The target was a nucleotidyltransferase-like protein from Marinimicrobium: MTNNDLDRLSAHLANRFPELEICALIGSRARGDAHPDSDWDFAIQWVKAPNDTWSTLTQTETLRLDLANWLSVPAEAIDLVELPTAGLAMRAAVAEEGLPLITRLPWFHFLSRTWRDLEEHYWNDVYAA

The starting binder was a nanobody: QVQLQESGGGLVQPGGSLRLSCAASGRTFSTFYMSWFRQAPGKEREFVATALVRHDRTFYADSVQGRFTVSRDNAKNTVYLQMNSLKPEDTAVYYCAIYGRNSGGIPLFYWGQGTQVTVSS

Predicted starting complex, target first:
């Protein structure tokens, strides 16, 4: 995916999903070592919904289908990671290798929190050793 | 281990321009993000702009979009902030920050000492 393709996708997502506050391409497609059959992995975060899990599930499935259509791939080829529930290892991969498509203050807050947690984790391992 | 040195701050009139520099020196360091933050008196430190090294992309706070431009020199591990159309509300101490890993793979986050920018007639 070229930088021009990324800009077009970013504009598309911002227009279609105004409540999507973080979206980053991750995995082999972000690293540049994907095969043609590789999945498309995205890390996402929605604006906090005030009232239910049902709305979040619907938004995520709608996004999956939209991405599949935009990329001309089956929906099964789209893997979505929801950052609020991701563990530290996944957060680290997103922070270090991810290509952000929607990146305002929430992206910076995610980076800052993840960097702090990585430093604390490494410091604890040094003490344990 | 890594030292960050900001420069280029000063006093400027509204509508003027300044260019800040932040140079990283020291041992080998793989840089993922090079960022600018600022802190005005009595306020919390806030994000200004970031350069993403791996993907050659930039990202800006809404308050500076279109007026500020971040750039970098990969060979020198230096990030720049070109500030145009400056306003009194841009008055702050500007800090650069670098997230990355050292040669041992340790995830580290470095702050600079800050440089004062004052926009006043």
């Amino acid at each position: 995916m070229t930088n021009n393709d990324l800009d077009r996708l970013s504009a598309h997502l911002a227009n279609r999903f105004p409540e999507l506050e973080i979206c980053a391409l991750i995995g082999s497609r972000a690293r540049g070592d994907a095969h043609p059959d590789s999945d498309w992995d995205f890390a996402i975060q929605w604006v906090k919904a005030p009232n239910d899990t049902w709305s979040t599930l619907t938004q995520t499935e709608t996004l999956r289908l939209d991405l599949a259509n935009w990329l001309s791939v089956p929906a099964e080829a789209i893997d979505l990671v929801e950052l609020p529930t991701a563990g530290l290892a996944m957060r680290a991969a997103v922070a270090e290798e991810g290509l952000p498509l929607i990146t305002r203050l929430p992206w910076f807050h995610f980076l800052s929190r993840t960097w702090r947690d990585l430093e604390e984790h490494y410091w604890n391992d040094v003490y344990a050793a | 281990q890594v030292q960050l040195q900001e420069s280029g701050g000063g006093l400027v009139q509204p509508g003027g321009s300044l260019r800040l520099s932040c140079a990283a020196s020291g041992r080998t360091f793989s840089t993922f993000y090079m960022s600018w933050f600022r802190q005005a008196p009595g306020k919390e430190r806030e994000f200004v702009a970031t350069a993403l090294v791996r993907h050659d992309r930039t990202f800006y706070a809404d308050s500076v979009q279109g007026r500020f431009t971040v750039s970098r020199d990969n060979a020198k591990n230096t990030v720049y902030l070109q500030m145009n159309s400056l306003k009194p509300e841009d008055t702050a101490v500007y800090y650069c920050a670098i997230y990355g890993r050292n040669s041992g793979g340790i995830p580290l986050f470095y702050w600079g000492q800050g440089t004062q920018v004052t926009v006043s007639s």

We number each chain sequentially, without an antibody numbering scheme. The target's site combined a helical face, including F108, L111, W115 and Y122, with acidic E96 and E97 and a loop through L99, P100 and T103. Every effect on binding here is a computed judgment from scoring a predicted structure, with nothing measured. Each mutant faced the best design so far, the incumbent.

## Mutant 1: H55N+R101F

We begin with two polar contacts. Binder H55, in CDR2, hydrogen-bonded to the target's E97 backbone and lay against L99, while binder R101, in CDR3, formed a salt bridge with target E96. The mutant ranked far lower and had no reliable pose. Phenylalanine cannot pair with a carboxylate, and asparagine offers less packing surface, so either replacement could have hurt.

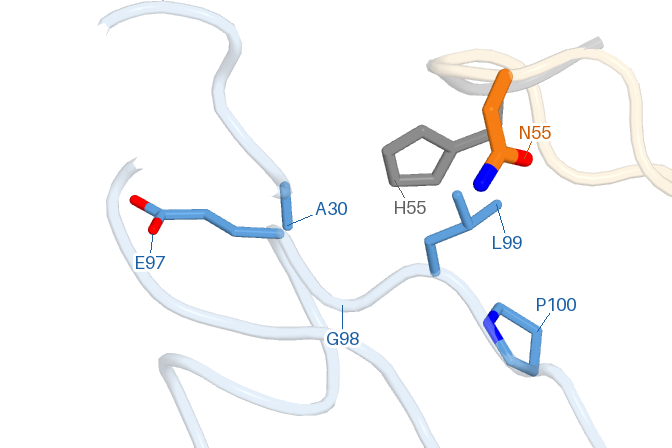
H55N on the earlier pose near target E97 and L99, with the old side chain gray, the new orange and target residues blue. These views use one predicted model apiece and draw its polar contacts as dashes; the text counts only contacts that most of the models share.

## Mutant 2: S103E+P107A

In CDR3, binder S103 had no consistent contact, whereas P107 rested on target L118 and Y122. This pair was inferior by the score. Its placement was uncertain, but alanine may have sacrificed both proline's nonpolar surface and its stiffening of the loop.

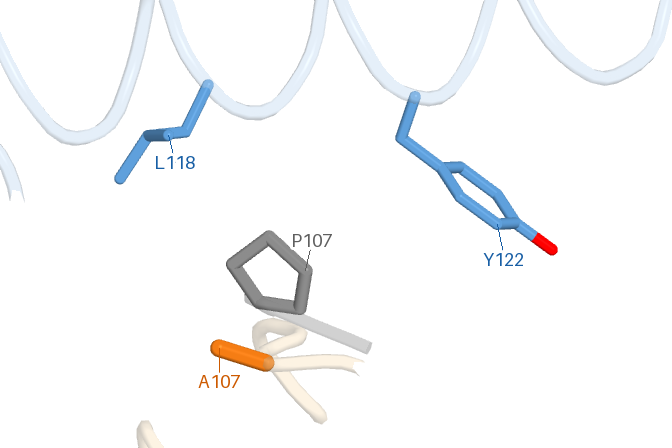
P107A beside target L118 and Y122.

## Mutant 3: L52I+F109I

Binder L52, in CDR2, touched target P100, and F109, in CDR3, lay against target W115. With isoleucine at both positions, the mutant ranked far higher and became the incumbent.

I52 kept the P100 contact, I109 reached S112 as well as W115, and the pose shifted. Binder Y99 left target E96 and hydrogen-bonded to S112, while binder P107 lost Y122. Target W115 gained packing from binder F32 and a hydrogen bond from the binder's G100 backbone. This reseating probably helped, though we cannot assign it to either replacement.

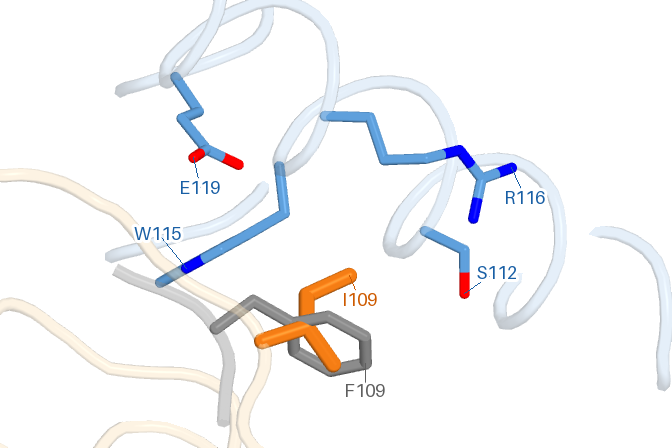
F109I among target S112, W115, R116 and E119.

## Mutant 4: F32W+Y33P

Now consider CDR1. Binder F32 sat against target E96 and W115, and Y33 hydrogen-bonded to the target's A95 backbone while touching L111 and W115. The result was far inferior by the score, with no dependable pose. Proline removed tyrosine's aromatic ring and hydroxyl, and tryptophan may have been too bulky next door.

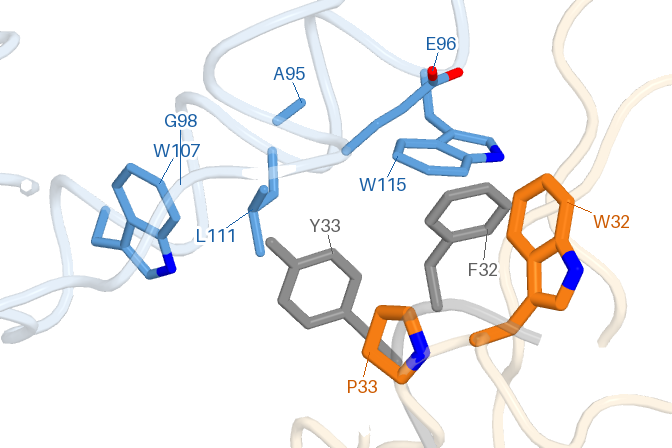
F32W+Y33P on the earlier pose near target A95, E96, L111 and W115.

## Mutant 5: G100R+L108W

Both CDR3 residues used their backbones to hydrogen-bond to target W115, and binder L108 also touched target E119. Enlarging them ranked far lower. No convincing complex emerged, perhaps because the big side chains kept the loop from approaching W115.

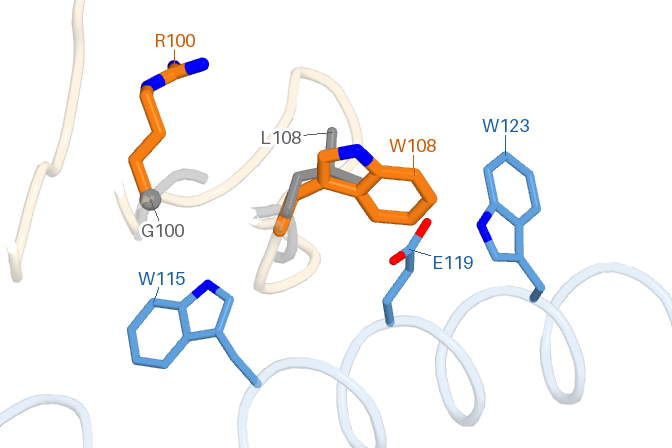
G100R+L108W on the earlier pose near target W115, E119 and W123.

## Mutant 6: G100P+P107T

Here proline changed places within CDR3. Binder G100 had its backbone bond to target W115, and P107 now lay against W115, L118 and E119. The mutant was far inferior by the score and could not be placed reliably. Restricting the backbone at 100 while loosening it at 107 plausibly distorted the loop.

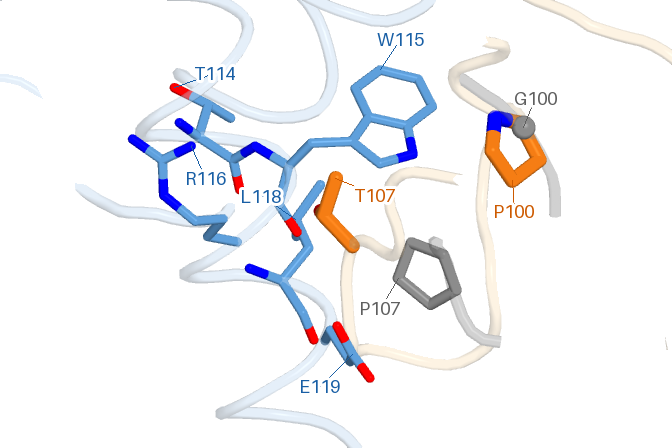
G100P+P107T on the earlier pose near target W115, L118 and E119.

## Mutant 7: F32Y+Y99N

Binder F32 touched target E96 and W115, while Y99, in CDR3, spanned target L111, S112 and W115 and hydrogen-bonded to S112. This combination ranked lower.

Y32 preserved its predecessor's contacts, but N99 reached only W115. The binder's G100 backbone bond also disappeared, although its F59 gained target F108. Asparagine's short reach is the likelier culprit.

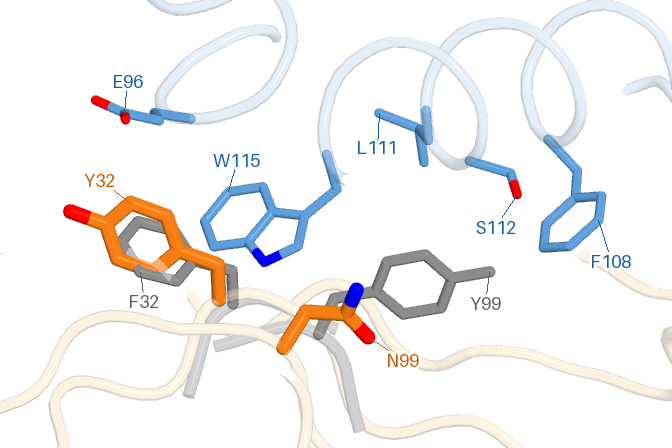
F32Y+Y99N near target E96, L111, S112 and W115.

## Mutant 8: M34D+I109F

Binder M34, in CDR1, made no lasting contact, and I109, here returned to phenylalanine, touched target S112 and W115. The mutant was superior by the score and took over as incumbent.

F109 added target R116, and the binder's framework residues F37 and F47 gained target L105 and T103, respectively. D34 made no steady contact, leaving its role unexplained. The larger ring may have covered the helix better, which suggests that the earlier gain owed more to I52 than to I109.

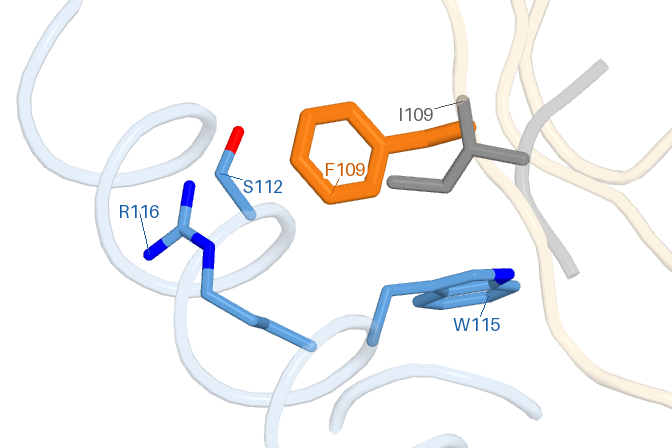
I109F beside target S112, W115 and R116.

## Mutant 9: F59Y+F109W

Next, two aromatic side chains grew. Binder F59, in CDR2, rested on target L99 and T103, and F109 on S112, W115 and R116. The pair ranked far lower, without a trustworthy pose. One or both positions may have lacked room for more bulk.

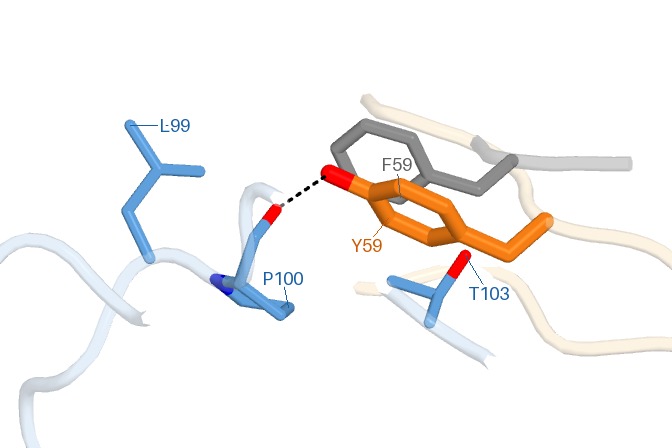
F59Y near target L99, P100 and T103.

## Mutant 10: F59G

This single replacement removed the binder's ring from against target L99 and T103. It ranked higher, giving us a new incumbent.

G59 only grazed T103. Binder Y33 traded its A95 backbone bond and W115 contact for a hydrogen bond to target W107. Binder F47 gained target L105, while F109 lost R116. Removing the ring apparently let neighboring residues settle more favorably, so a side chain that touches the target is not necessarily helping.

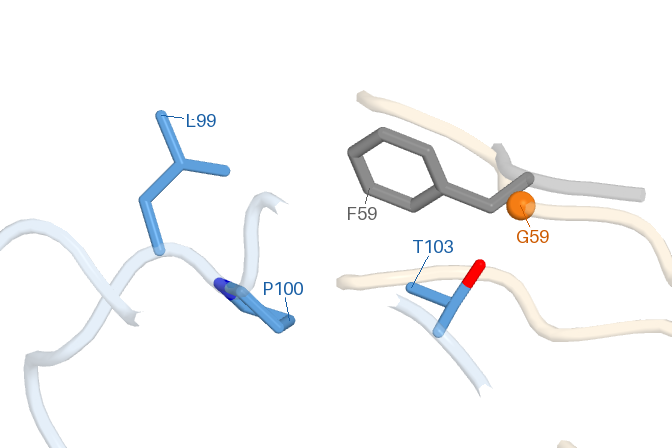
F59G near target L99, P100 and T103.

## Mutant 11: F32Q+R57N

Binder F32 still lay against target E96 and W115. R57, in CDR2, formed a salt bridge with target D7, hydrogen-bonded to N3 and touched L6 and L99. By the score, the two amides were far inferior. The pose was unresolved, but asparagine lacks arginine's charge and reach, and glutamine probably substituted poorly for an aromatic ring.

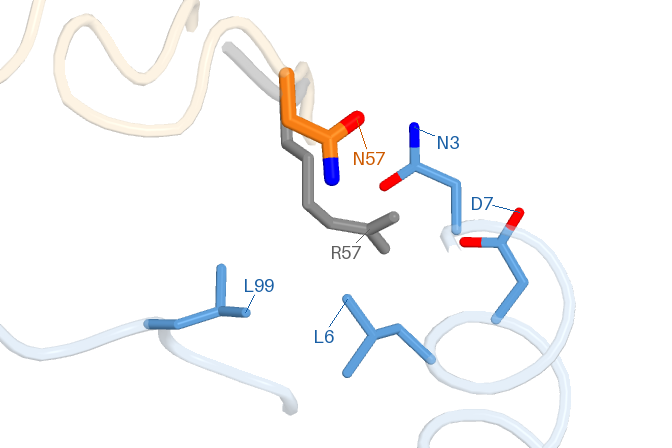
R57N on the earlier pose near target N3, L6, D7 and L99.

## Mutant 12: F32E+G100N

These replacements involved binder F32, against target E96 and W115, and G100, with its backbone bond to W115. The mutant ranked far lower.

Neither new residue held a steady contact. Binder H55 lost target A30 and its bonds to the E97 and G98 backbones, although binder R57 gained contacts and D62 paired with target R104. Glutamate may have been repelled by E96, and position 100 again seemed to need glycine's small size or flexibility.

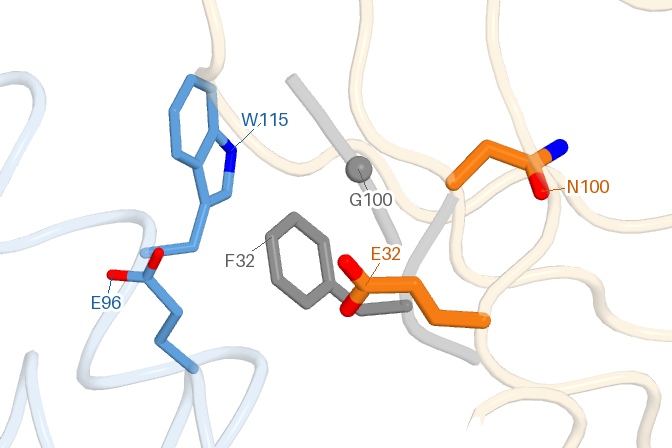
F32E+G100N near target E96 and W115.

## Mutant 13: Y33F+R54H

Binder Y33 hydrogen-bonded to target W107 and packed against it and L111, while R54, in CDR2, lay against target E97. Far inferior by the score, this mutant yielded no secure pose. Losing tyrosine's hydroxyl could have broken the bond, and histidine would offer less positive charge beside E97.

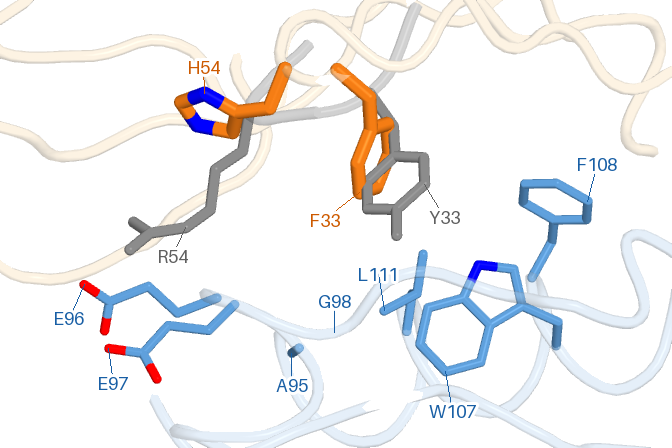
Y33F+R54H near target E97, W107 and L111.

## Mutant 14: I52M+H55L

In CDR2, binder I52 touched target P100. H55 nestled against target A30, G98 and L99 and hydrogen-bonded to the E97 and G98 backbones. The mutant ranked far lower.

M52 merely brushed P100 and T103, and L55 retained only L99, though binder P107 regained target Y122. Leucine's side chain cannot form hydrogen bonds, and flexible methionine probably fitted less snugly than isoleucine.

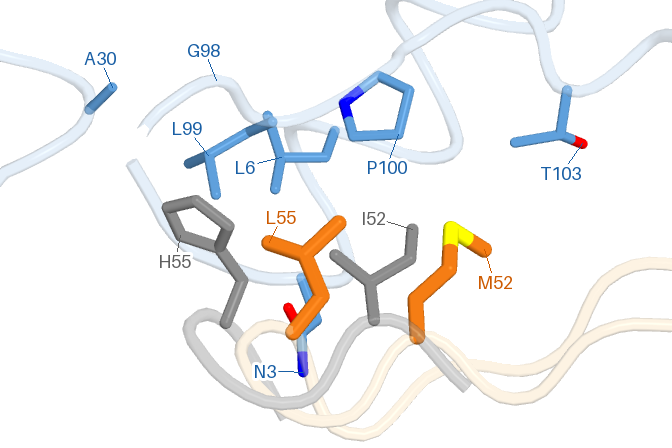
I52M+H55L near target A30, G98, L99 and P100.

## Mutant 15: R54E+Y99M

Binder R54 bordered target E97, and Y99 covered target L111, S112 and W115, hydrogen-bonding to S112. These replacements proved far inferior by the score, leaving no credible pose. Reversing the charge beside E97 likely introduced repulsion, while methionine, like asparagine earlier, lacked tyrosine's ring and hydroxyl.

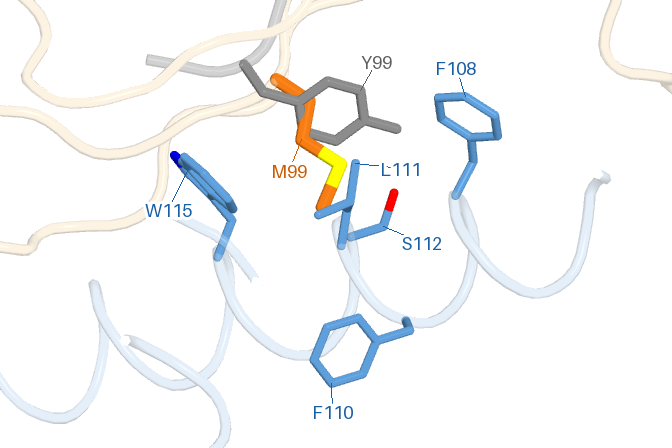
Y99M on the earlier pose near target L111, S112 and W115.

## The final design and its target

The best design was mutant 10, carrying M34D+L52I+F59G, with F109 restored. It ranked far higher than the start, and its interface was predicted with confidence.

Its sequence was: QVQLQESGGGLVQPGGSLRLSCAASGRTFSTFYDSWFRQAPGKEREFVATAIVRHDRTGYADSVQGRFTVSRDNAKNTVYLQMNSLKPEDTAVYYCAIYGRNSGGIPLFYWGQGTQVTVSS

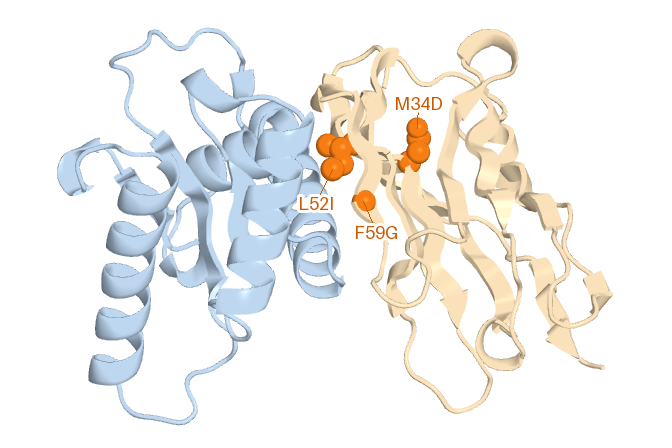
The final complex, with the target pale blue, the binder pale orange and side chains differing from the start as orange spheres.

So what did this target want? Along its helical face, the predictions favored aromatic coverage: binder F32, Y99 and F109 around W115, with the tyrosines at 33 and 99 hydrogen-bonding to target W107 and S112. They favored a CDR3 that kept G100, P107 and L108 close to W115, while framework F37 and F47 covered target L105 and F108.

Around the target's loop, they favored binder I52 against P100, H55 bonding to the backbone, and glycine at 59. Binder R54, R57 and R101 supplied positive charge near target E97, D7 and E96, respectively.

The predictions argued against acidic residues beside those glutamates, extra bulk at binder positions 59 and 100, and removing the groups that made hydrogen bonds. Only F59G was tested alone, so the other preferences remain inferences from paired replacements and modelled contacts.